Researcher: The target is imidazole glycerol phosphate synthase subunit HisH: MLALVDIQSGNLHSVENALRAAAGTDIVVTADPELISRADRIVLPGVGAFGACAANLRAIDGLEGALRQRVLSEGAPFLGICVGMQLLADHGDELGYHRGLGWFGGSVRRLDPSGTDAKVPHMGWNDVRPHGDHPLIPAGEAYFLHSFAYEGEAVIAETEHAGPVTAAIGRDNIVGVQFHPEKSQRYGLDLLARFLKWRP

The starting nanobody, numbered sequentially along its chain, is: QVQLVESGGGLVQAGGSLRLSCAASGSTFSIIVMGWYRQAPGKQREVVATSFDPGFTYYADSVKGRFTISRDNDKNTVDLQMNNLKPEDTADYYCRAFVELTGGPDETYWGQGTQVTVSS

Backbone model:
Amino acid sequence: MLALVDIQSGNLHSVENALRAAAGTDIVVTADPELISRADRIVLPGVGAFGACAANLRAIDGLEGALRQRVLSEGAPFLGICVGMQLLADHGDELGYHRGLGWFGGSVRRLDPSGTDAKVPHMGWNDVRPHGDHPLIPAGEAYFLHSFAYEGEAVIAETEHAGPVTAAIGRDNIVGVQFHPEKSQRYGLDLLARFLKWRP
Amino acid sequence: QVQLVESGGGLVQAGGSLRLSCAASGSTFSIIVMGWYRQAPGKQREVVATSFDPGFTYYADSVKGRFTISRDNDKNTVDLQMNNLKPEDTADYYCRAFVELTGGPDETYWGQGTQVTVSS
């Protein structure tokens, strides 16, 4: 059973459809901590403001604890998408200071295009440039839409938008992507298919 | 300002044990997260173990079952008990703290590092 975590934010229908198109089966859209604690794999999508997503997650009693236990302690494969990746950080600065989950040491700060022609938000197709041979994240192009970016540890891929920008983070059974695999056509579907078969 | 001071590194034979300690001191602060990282020559710095809020810990897969992290909020310390050490554990070990400063933003601090060498 794959748990697609519903924090009342993100493109849940689009992510679910992309997972099914990548040959995903037994997908449950849920925020129930008991279902999370039994999931074989977990996908956390999120869009919008960092603080709103963090608050929505924390408003569900037992959800953060179930995610910590299932992913960090028990090693279930985890994919965070866009704000779902950003929430893994120590904090985010969008519309004030908001604490994240703290799984990855780092912060989410607004993109700074100063001295360049780049615009904020970073919107559209851009390169994914991996640092190594991570099984989920090969080189390619993906769709980005974000005004804030992660800076910190465990960066496994970057893109270029007024300087280097984190495209993916990863450690052990955990991967986060700043781009939207559900909107990245073949590259995104192949990533989701690899995730569905991933045995970290 | 906060300073982190590591101690306990050294040379040990494979199968042996070491205990690392890290003490945080300085300006008025509250510790949110403390943890241990390591960096072997030619590799990126990687997390070894993290102590979140009371009672919850994370371990990298490579050290699960061999290493134990413990945190003392009264002393602002975090220790790493390393058992059954392997040559692959040879690295510089760094303490990291994510803290809330009184009157300031939350910040990350790193120690200077302590060397652990595991001989075969």
């Amino acid at each position: 059973m794959l748990a697609l975590v519903d924090i009342q934010s993100g493109n849940l229908h689009s992510v679910e459809n992309a997972l099914r198109a990548a040959a995903g089966t037994d997908i449950v859209v849920t925020a129930d901590p008991e279902l999370i604690s039994r999931a074989d794999r977990i996908v956390l999508p999120g869009v919008g403001a960092f603080g709103a997503c963090a608050a929505n997650l924390r408003a569900i009693d037992g959800l953060e604890g179930a995610l910590r236990q299932r992913v960090l302690s028990e090693g279930a494969p985890f994919l965070g998408i866009c704000v779902g990746m950003q929430l893994l950080a120590d904090h985010g600065d969008e519309l004030g200071y908001h604490r994240g989950l703290g799984w990855f040491g780092g912060s989410v700060r607004r993109l700074d295009p100063s001295g360049t022609d780049a615009k904020v938000p970073h919107m559209g197709w851009n390169d994914v440039r991996p640092h190594g041979d991570h099984p989920l994240i090969p080189a390619g192009e993906a769709y980005f839409l974000h005004s804030f970016a992660y800076e910190g540890e465990a960066v496994i891929a970057e893109t270029e938008h007024a300087g280097p920008v984190t495209a993916a983070i990863g450690r052990d059974n955990i991967v986060g992507v700043q781009f939207h695999p559900e909107k990245s056509q073949r590259y995104g579907l192949d990533l989701l298919a690899r995730f569905l078969k991933w045995r970290p | 300002q906060v300073q982190l001071v590591e101690s306990g590194g050294g040379l040990v034979q494979a199968g042996g044990s070491l205990r690392l300690s890290c003490a945080a001191s300085g300006s008025t602060f509250s510790i949110i997260v403390m943890g241990w990282y390591r960096q072997a020559p030619g590799k990126q710095r990687e997390v070894v173990a993290t102590s979140f809020d009371p009672g919850f810990t994370y371990y990298a897969d490579s050290v699960k079952g061999r290493f134990t992290i413990s945190r003392d909020n009264d002393k602002n310390t975090v220790d790493l008990q390393m058992n059954n050490l392997k040559p692959e554990d040879t690295a510089d070990y760094y303490c990291r703290a994510f803290v809330e400063l009184t009157g300031g933003p939350d910040e990350t601090y790193w120690g200077q590092g302590t060397q652990v060498t595991v001989s075969s």

Modeller: All structures and outcomes here are computed predictions, untested by experiment.

Researcher: Does swapping the binder's T to I at position 57 strengthen or weaken the complex?

Modeller: It weakens the predicted complex greatly. T57, in CDR2, only grazes target S73, yet with isoleucine the binder has no reliable placement. The swap removes a hydroxyl and adds bulk, but that faint contact doesn't explain so large a loss.

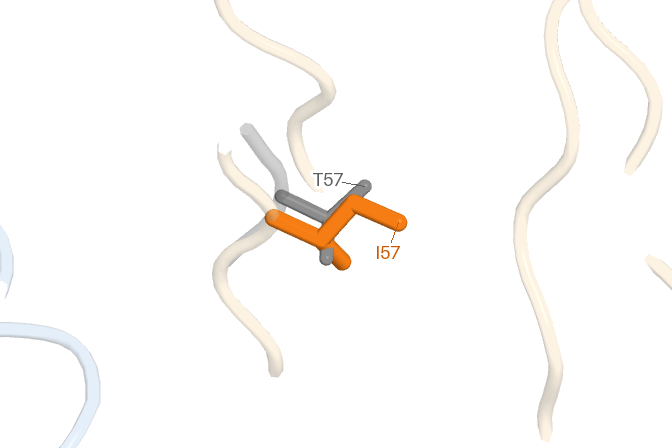
T to I at position 57, old side chain gray and new orange, with no target residue (blue in other close-ups) near enough to draw. Only one of the repeated predictions is pictured each time, with dashes for its possible hydrogen bonds; the description keeps to bonds found in a majority of the models.

Researcher: A candidate with P to D at position 54 and T to P at position 102 binds about as well as the start. True or false?

Modeller: False; it is predicted to bind far better, and becomes the template for further swaps. In CDR2, P54 has no lasting target contact, whereas D54 forms a salt bridge with target R68. CDR3 position 102 makes no stable contact either way. The new charge pair is the likelier cause, though neither swap is tested alone.

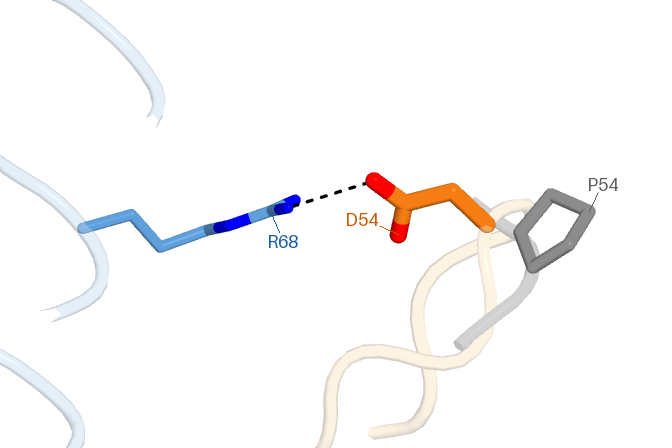
P to D at position 54, with target R68.

Researcher: D to E at position 106 and T to I at position 108: good idea or bad for binding?

Modeller: Bad; predicted binding drops sharply. In CDR3, D106 rests against target Y97, hydrogen-bonds to it and pairs with target R99, while T108 brushes target D90. The candidate has no dependable pose. Glutamate keeps the charge, so its extra length may fit poorly, but I108 could also be responsible.

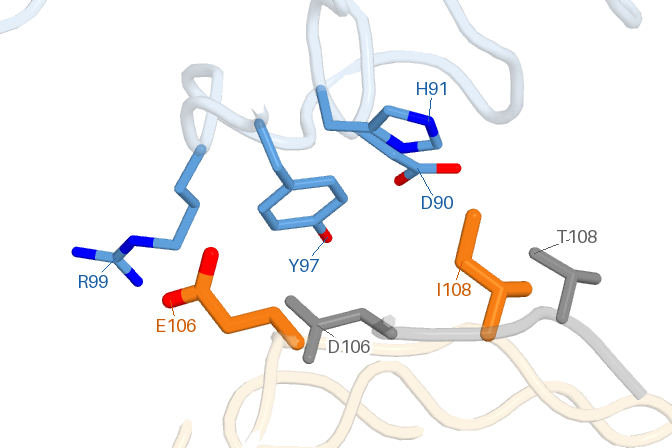
D to E at position 106 and T to I at position 108, with target D90, H91, Y97 and R99.

Researcher: Do F to L at position 56 and Y to I at position 58 strengthen or weaken the complex?

Modeller: They weaken it severely in the prediction, leaving no trustworthy pose. In the template's CDR2, F56 lies against target R68, Q69 and L72, all helical residues. Y58 contacts target L72 and R171 and hydrogen-bonds to R171 and D172. Smaller aliphatic side chains probably cover this surface less well, and isoleucine has no hydroxyl to offer.

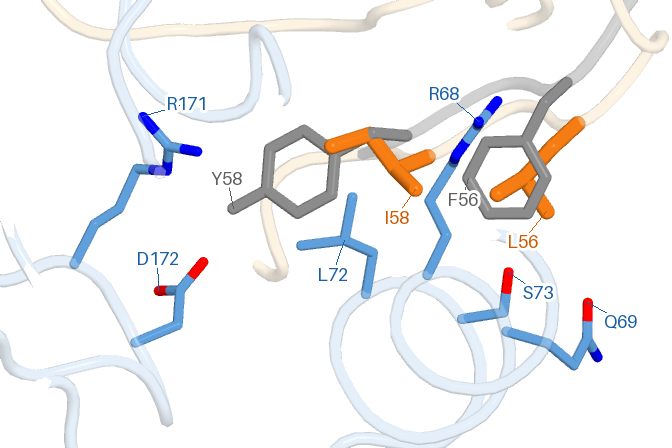
F to L at position 56 and Y to I at position 58, with target R68, Q69, L72, S73, R171 and D172.

Researcher: Y to H at position 59 with D to K at position 106 leaves binding about equal. True or false?

Modeller: True, as modelled, so the template stays. CDR2 position 59 holds no contact before or after, but the binder sits differently. In place of D106's links to target Y97 and R99, K106 forms a salt bridge with target D90, touches F104 and makes backbone-mediated hydrogen bonds with G102 and E153. These new partners may offset the lost ones.

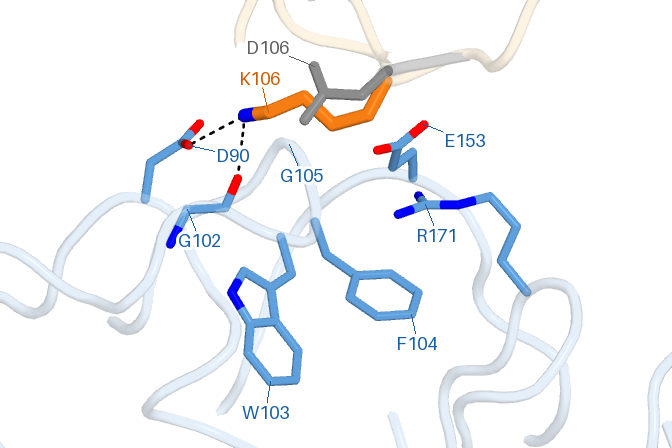
D to K at position 106, the old binder laid onto the new pose, with target residues including D90, G102, F104 and E153.

Researcher: S to R at position 30 and F to W at position 52: good idea or bad?

Modeller: Good; predicted affinity rises, and this becomes the template. In CDR2, F52 meets target L72 and G102, while the larger W52 meets R68, G102 and W103. Binder F56 trades target Q69 for S73, and binder P105 reaches target Y97. In CDR1, S30 has no regular partner, and R30 sits near target R99, a like charge. That makes the broader ring the more plausible contributor, though the swaps aren't separated.

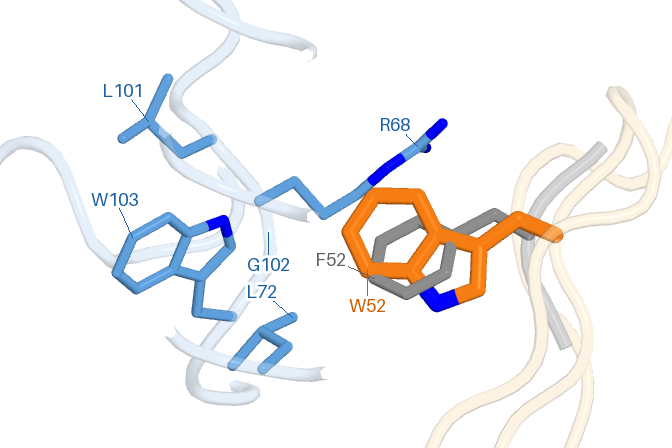
F to W at position 52, with target R68, L72, L101, G102 and W103.

Researcher: Does V to T at position 33 strengthen or weaken the complex?

Modeller: It strengthens the computed complex and joins the template. This CDR1 swap replaces a methyl with a hydroxyl, and neither residue consistently touches the target. Binder F56 regains target Q69, so the effect may be indirect; the contacts don't settle it.

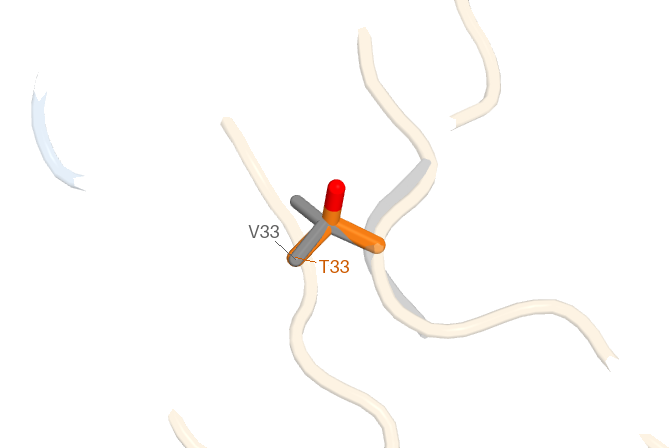
V to T at position 33, with no target residue close enough to draw.

Researcher: A candidate with F to Y at position 56 and Y to I at position 58 binds about like the template. True or false?

Modeller: False; it is expected to bind far worse. The pose changes: position 56 leaves its helical patch for target R99, and I58 merely skims target R68 and L101, without Y58's hydrogen bonds. Both candidates carrying I58 fare badly, but both also alter position 56.

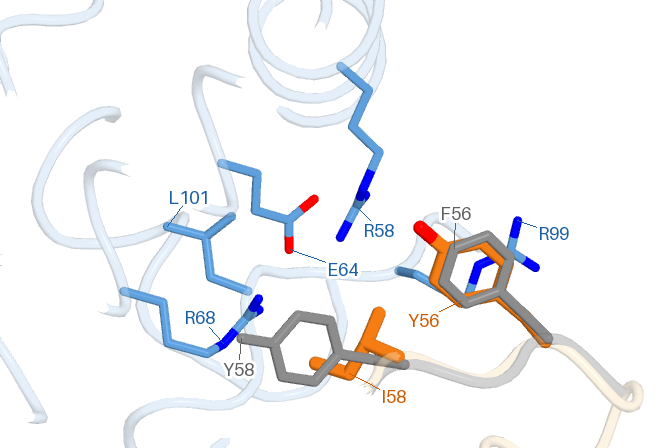
F to Y at position 56 and Y to I at position 58, the old binder laid onto the new pose, with target R58, E64, R68, R99 and L101.

Researcher: I to L at position 32 and F to Y at position 56: good idea or bad?

Modeller: Bad; modelled binding falls steeply, and no convincing pose emerges. In the template, CDR1's I32 leans on target R99, and F56 covers target R68, Q69, L72 and S73. Binder Y58 is intact here, so an added hydroxyl at 56 may itself be unwelcome, although the changed branching at 32 could matter too.

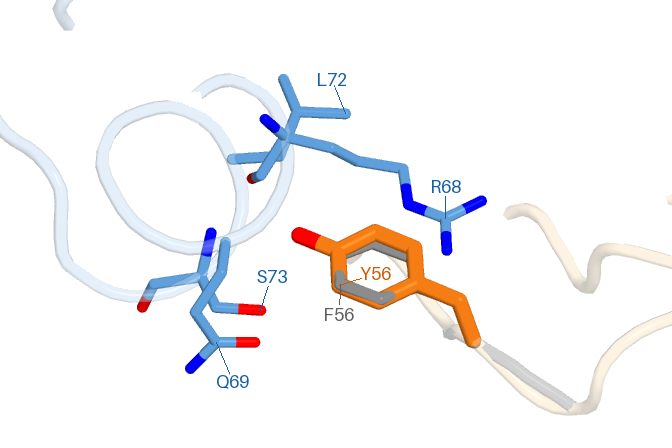
F to Y at position 56, the candidate laid onto the earlier pose, with target R68, Q69, L72 and S73.

Researcher: Does W to I at position 52 strengthen or weaken the complex?

Modeller: It weakens the predicted complex greatly. In the current template, W52 presses against target R68 and L72. I52 only brushes target L72, L101 and G102, and binder F56 loses target S73. This swap comes alone, so the loss belongs to it; isoleucine is probably too small to fill the ring's space.

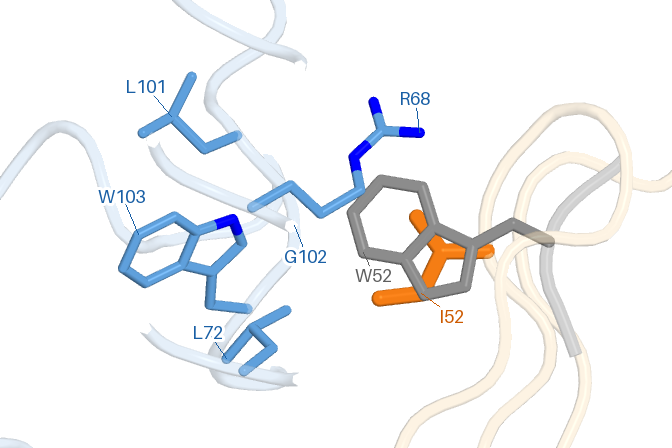
W to I at position 52, with target R68, L72, L101, G102 and W103.

Researcher: I to M at position 32 with D to S at position 106 leaves binding about unchanged. True or false?

Modeller: False; predicted binding is worse. M32 keeps I32's contact with target R99. S106 still hydrogen-bonds to target Y97, but loses the packing there and, being neutral, the salt bridge to R99. Those losses plausibly explain the decline, though M32 may contribute.

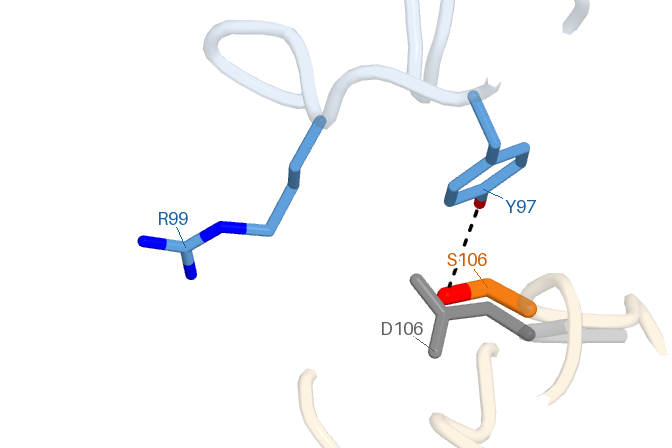
D to S at position 106, with target Y97 and R99.

Researcher: Y to D at position 58 and P to N at position 105: good idea or bad?

Modeller: Bad; computed binding drops a long way, and the binder can't be placed with confidence. P105, in CDR3, only lightly touches target Y97, whereas Y58 engages target L72, R171 and D172. Aspartate removes the ring and would bring negative charge near D172, so position 58 is the stronger suspect.

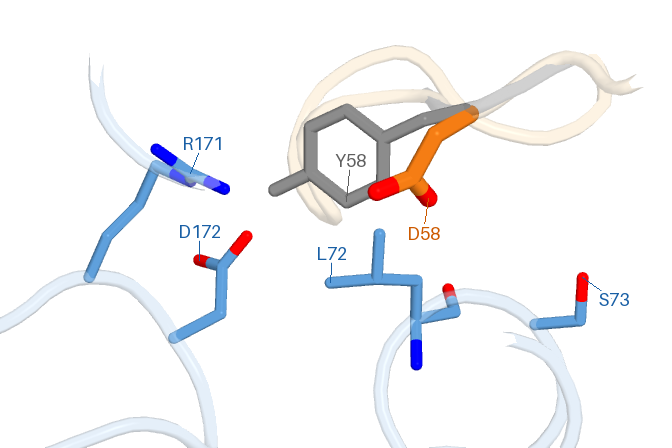
Y to D at position 58, the candidate laid onto the earlier pose, with target L72, S73, R171 and D172.

Researcher: Do R to S at position 96 and F to K at position 98 strengthen or weaken the complex?

Modeller: They weaken the modelled complex greatly. Both CDR3 residues normally meet target D90, R96 through a salt bridge and F98 through packing. The candidate adopts another pose, where S96 has no stable partner and K98 pairs with target D40. That bridge apparently cannot make up for the original arrangement.

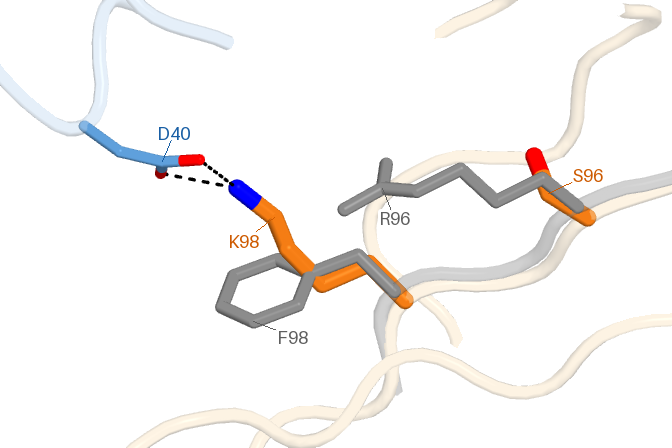
R to S at position 96 and F to K at position 98, the old binder laid onto the new pose, with target D40.

Researcher: A candidate with F to L at position 56 and Y to F at position 58 roughly matches the template. True or false?

Modeller: False; it is predicted to bind far worse. L56 retains only target R68 from the helical patch. F58 still lies against target R171, but loses L72 and the hydrogen bonds to R171 and D172. This suggests that tyrosine's hydroxyl matters, though its effect can't be separated from the lost ring at 56.

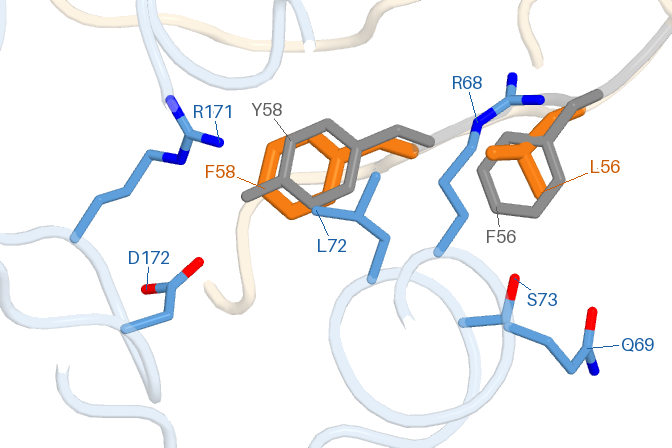
F to L at position 56 and Y to F at position 58, with target R68, Q69, L72, S73, R171 and D172.

Researcher: Y to Q at position 58 and T to M at position 108: good idea or bad?

Modeller: Bad; expected binding falls sharply, with no reliable pose. Glutamine can hydrogen-bond, but lacks the flat ring that Y58 sets against target L72 and R171. T108 only grazes target D90, which points toward position 58, although both candidates that change T108 also do poorly.

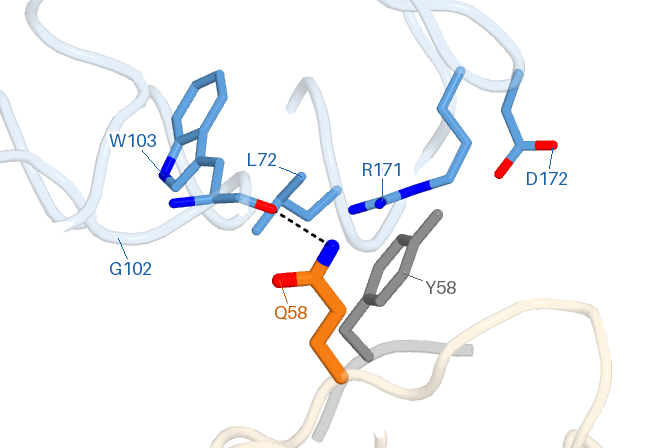
Y to Q at position 58, with target L72, G102, W103, R171 and D172.

Researcher: Which design comes out best overall?

Modeller: The one carrying S to R at position 30, V to T at position 33, F to W at position 52, P to D at position 54 and T to P at position 102. It is predicted to bind far better than the start, with a confidently modelled interface: QVQLVESGGGLVQAGGSLRLSCAASGSTFRIITMGWYRQAPGKQREVVATSWDDGFTYYADSVKGRFTISRDNDKNTVDLQMNNLKPEDTADYYCRAFVELPGGPDETYWGQGTQVTVSS

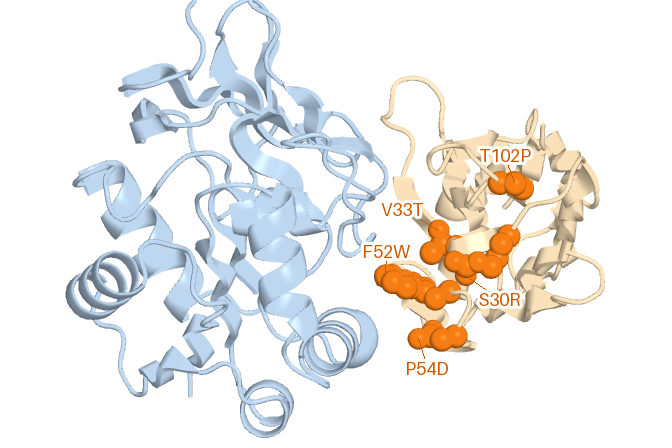
The whole final complex, target pale blue and binder pale orange, with side chains that differ from the start as orange spheres.

Researcher: What does this target want from a binder?

Modeller: The predictions favor an aromatic CDR2 face over target R68 and L72: a large ring at binder position 52, phenylalanine at 56, and tyrosine at 58, which also hydrogen-bonds to target R171 and D172. They favor threonine at binder positions 33 and 57 too, for reasons the contacts leave open.

Around that face, the favored design pairs charges: binder D54 with target R68, binder R96 with target D90, and binder E100 and D106 with target R99. Binder I32 and F98 add packing, as do framework Y37, V47 and D61, which are never varied.

The predictions argue against shrinking the aromatic residues, adding a hydroxyl at 56 or giving up the charge pairs, although lysine at 106 breaks even in a different pose. Most of these lessons rest on paired swaps; only positions 33, 52 and 57 are tested alone.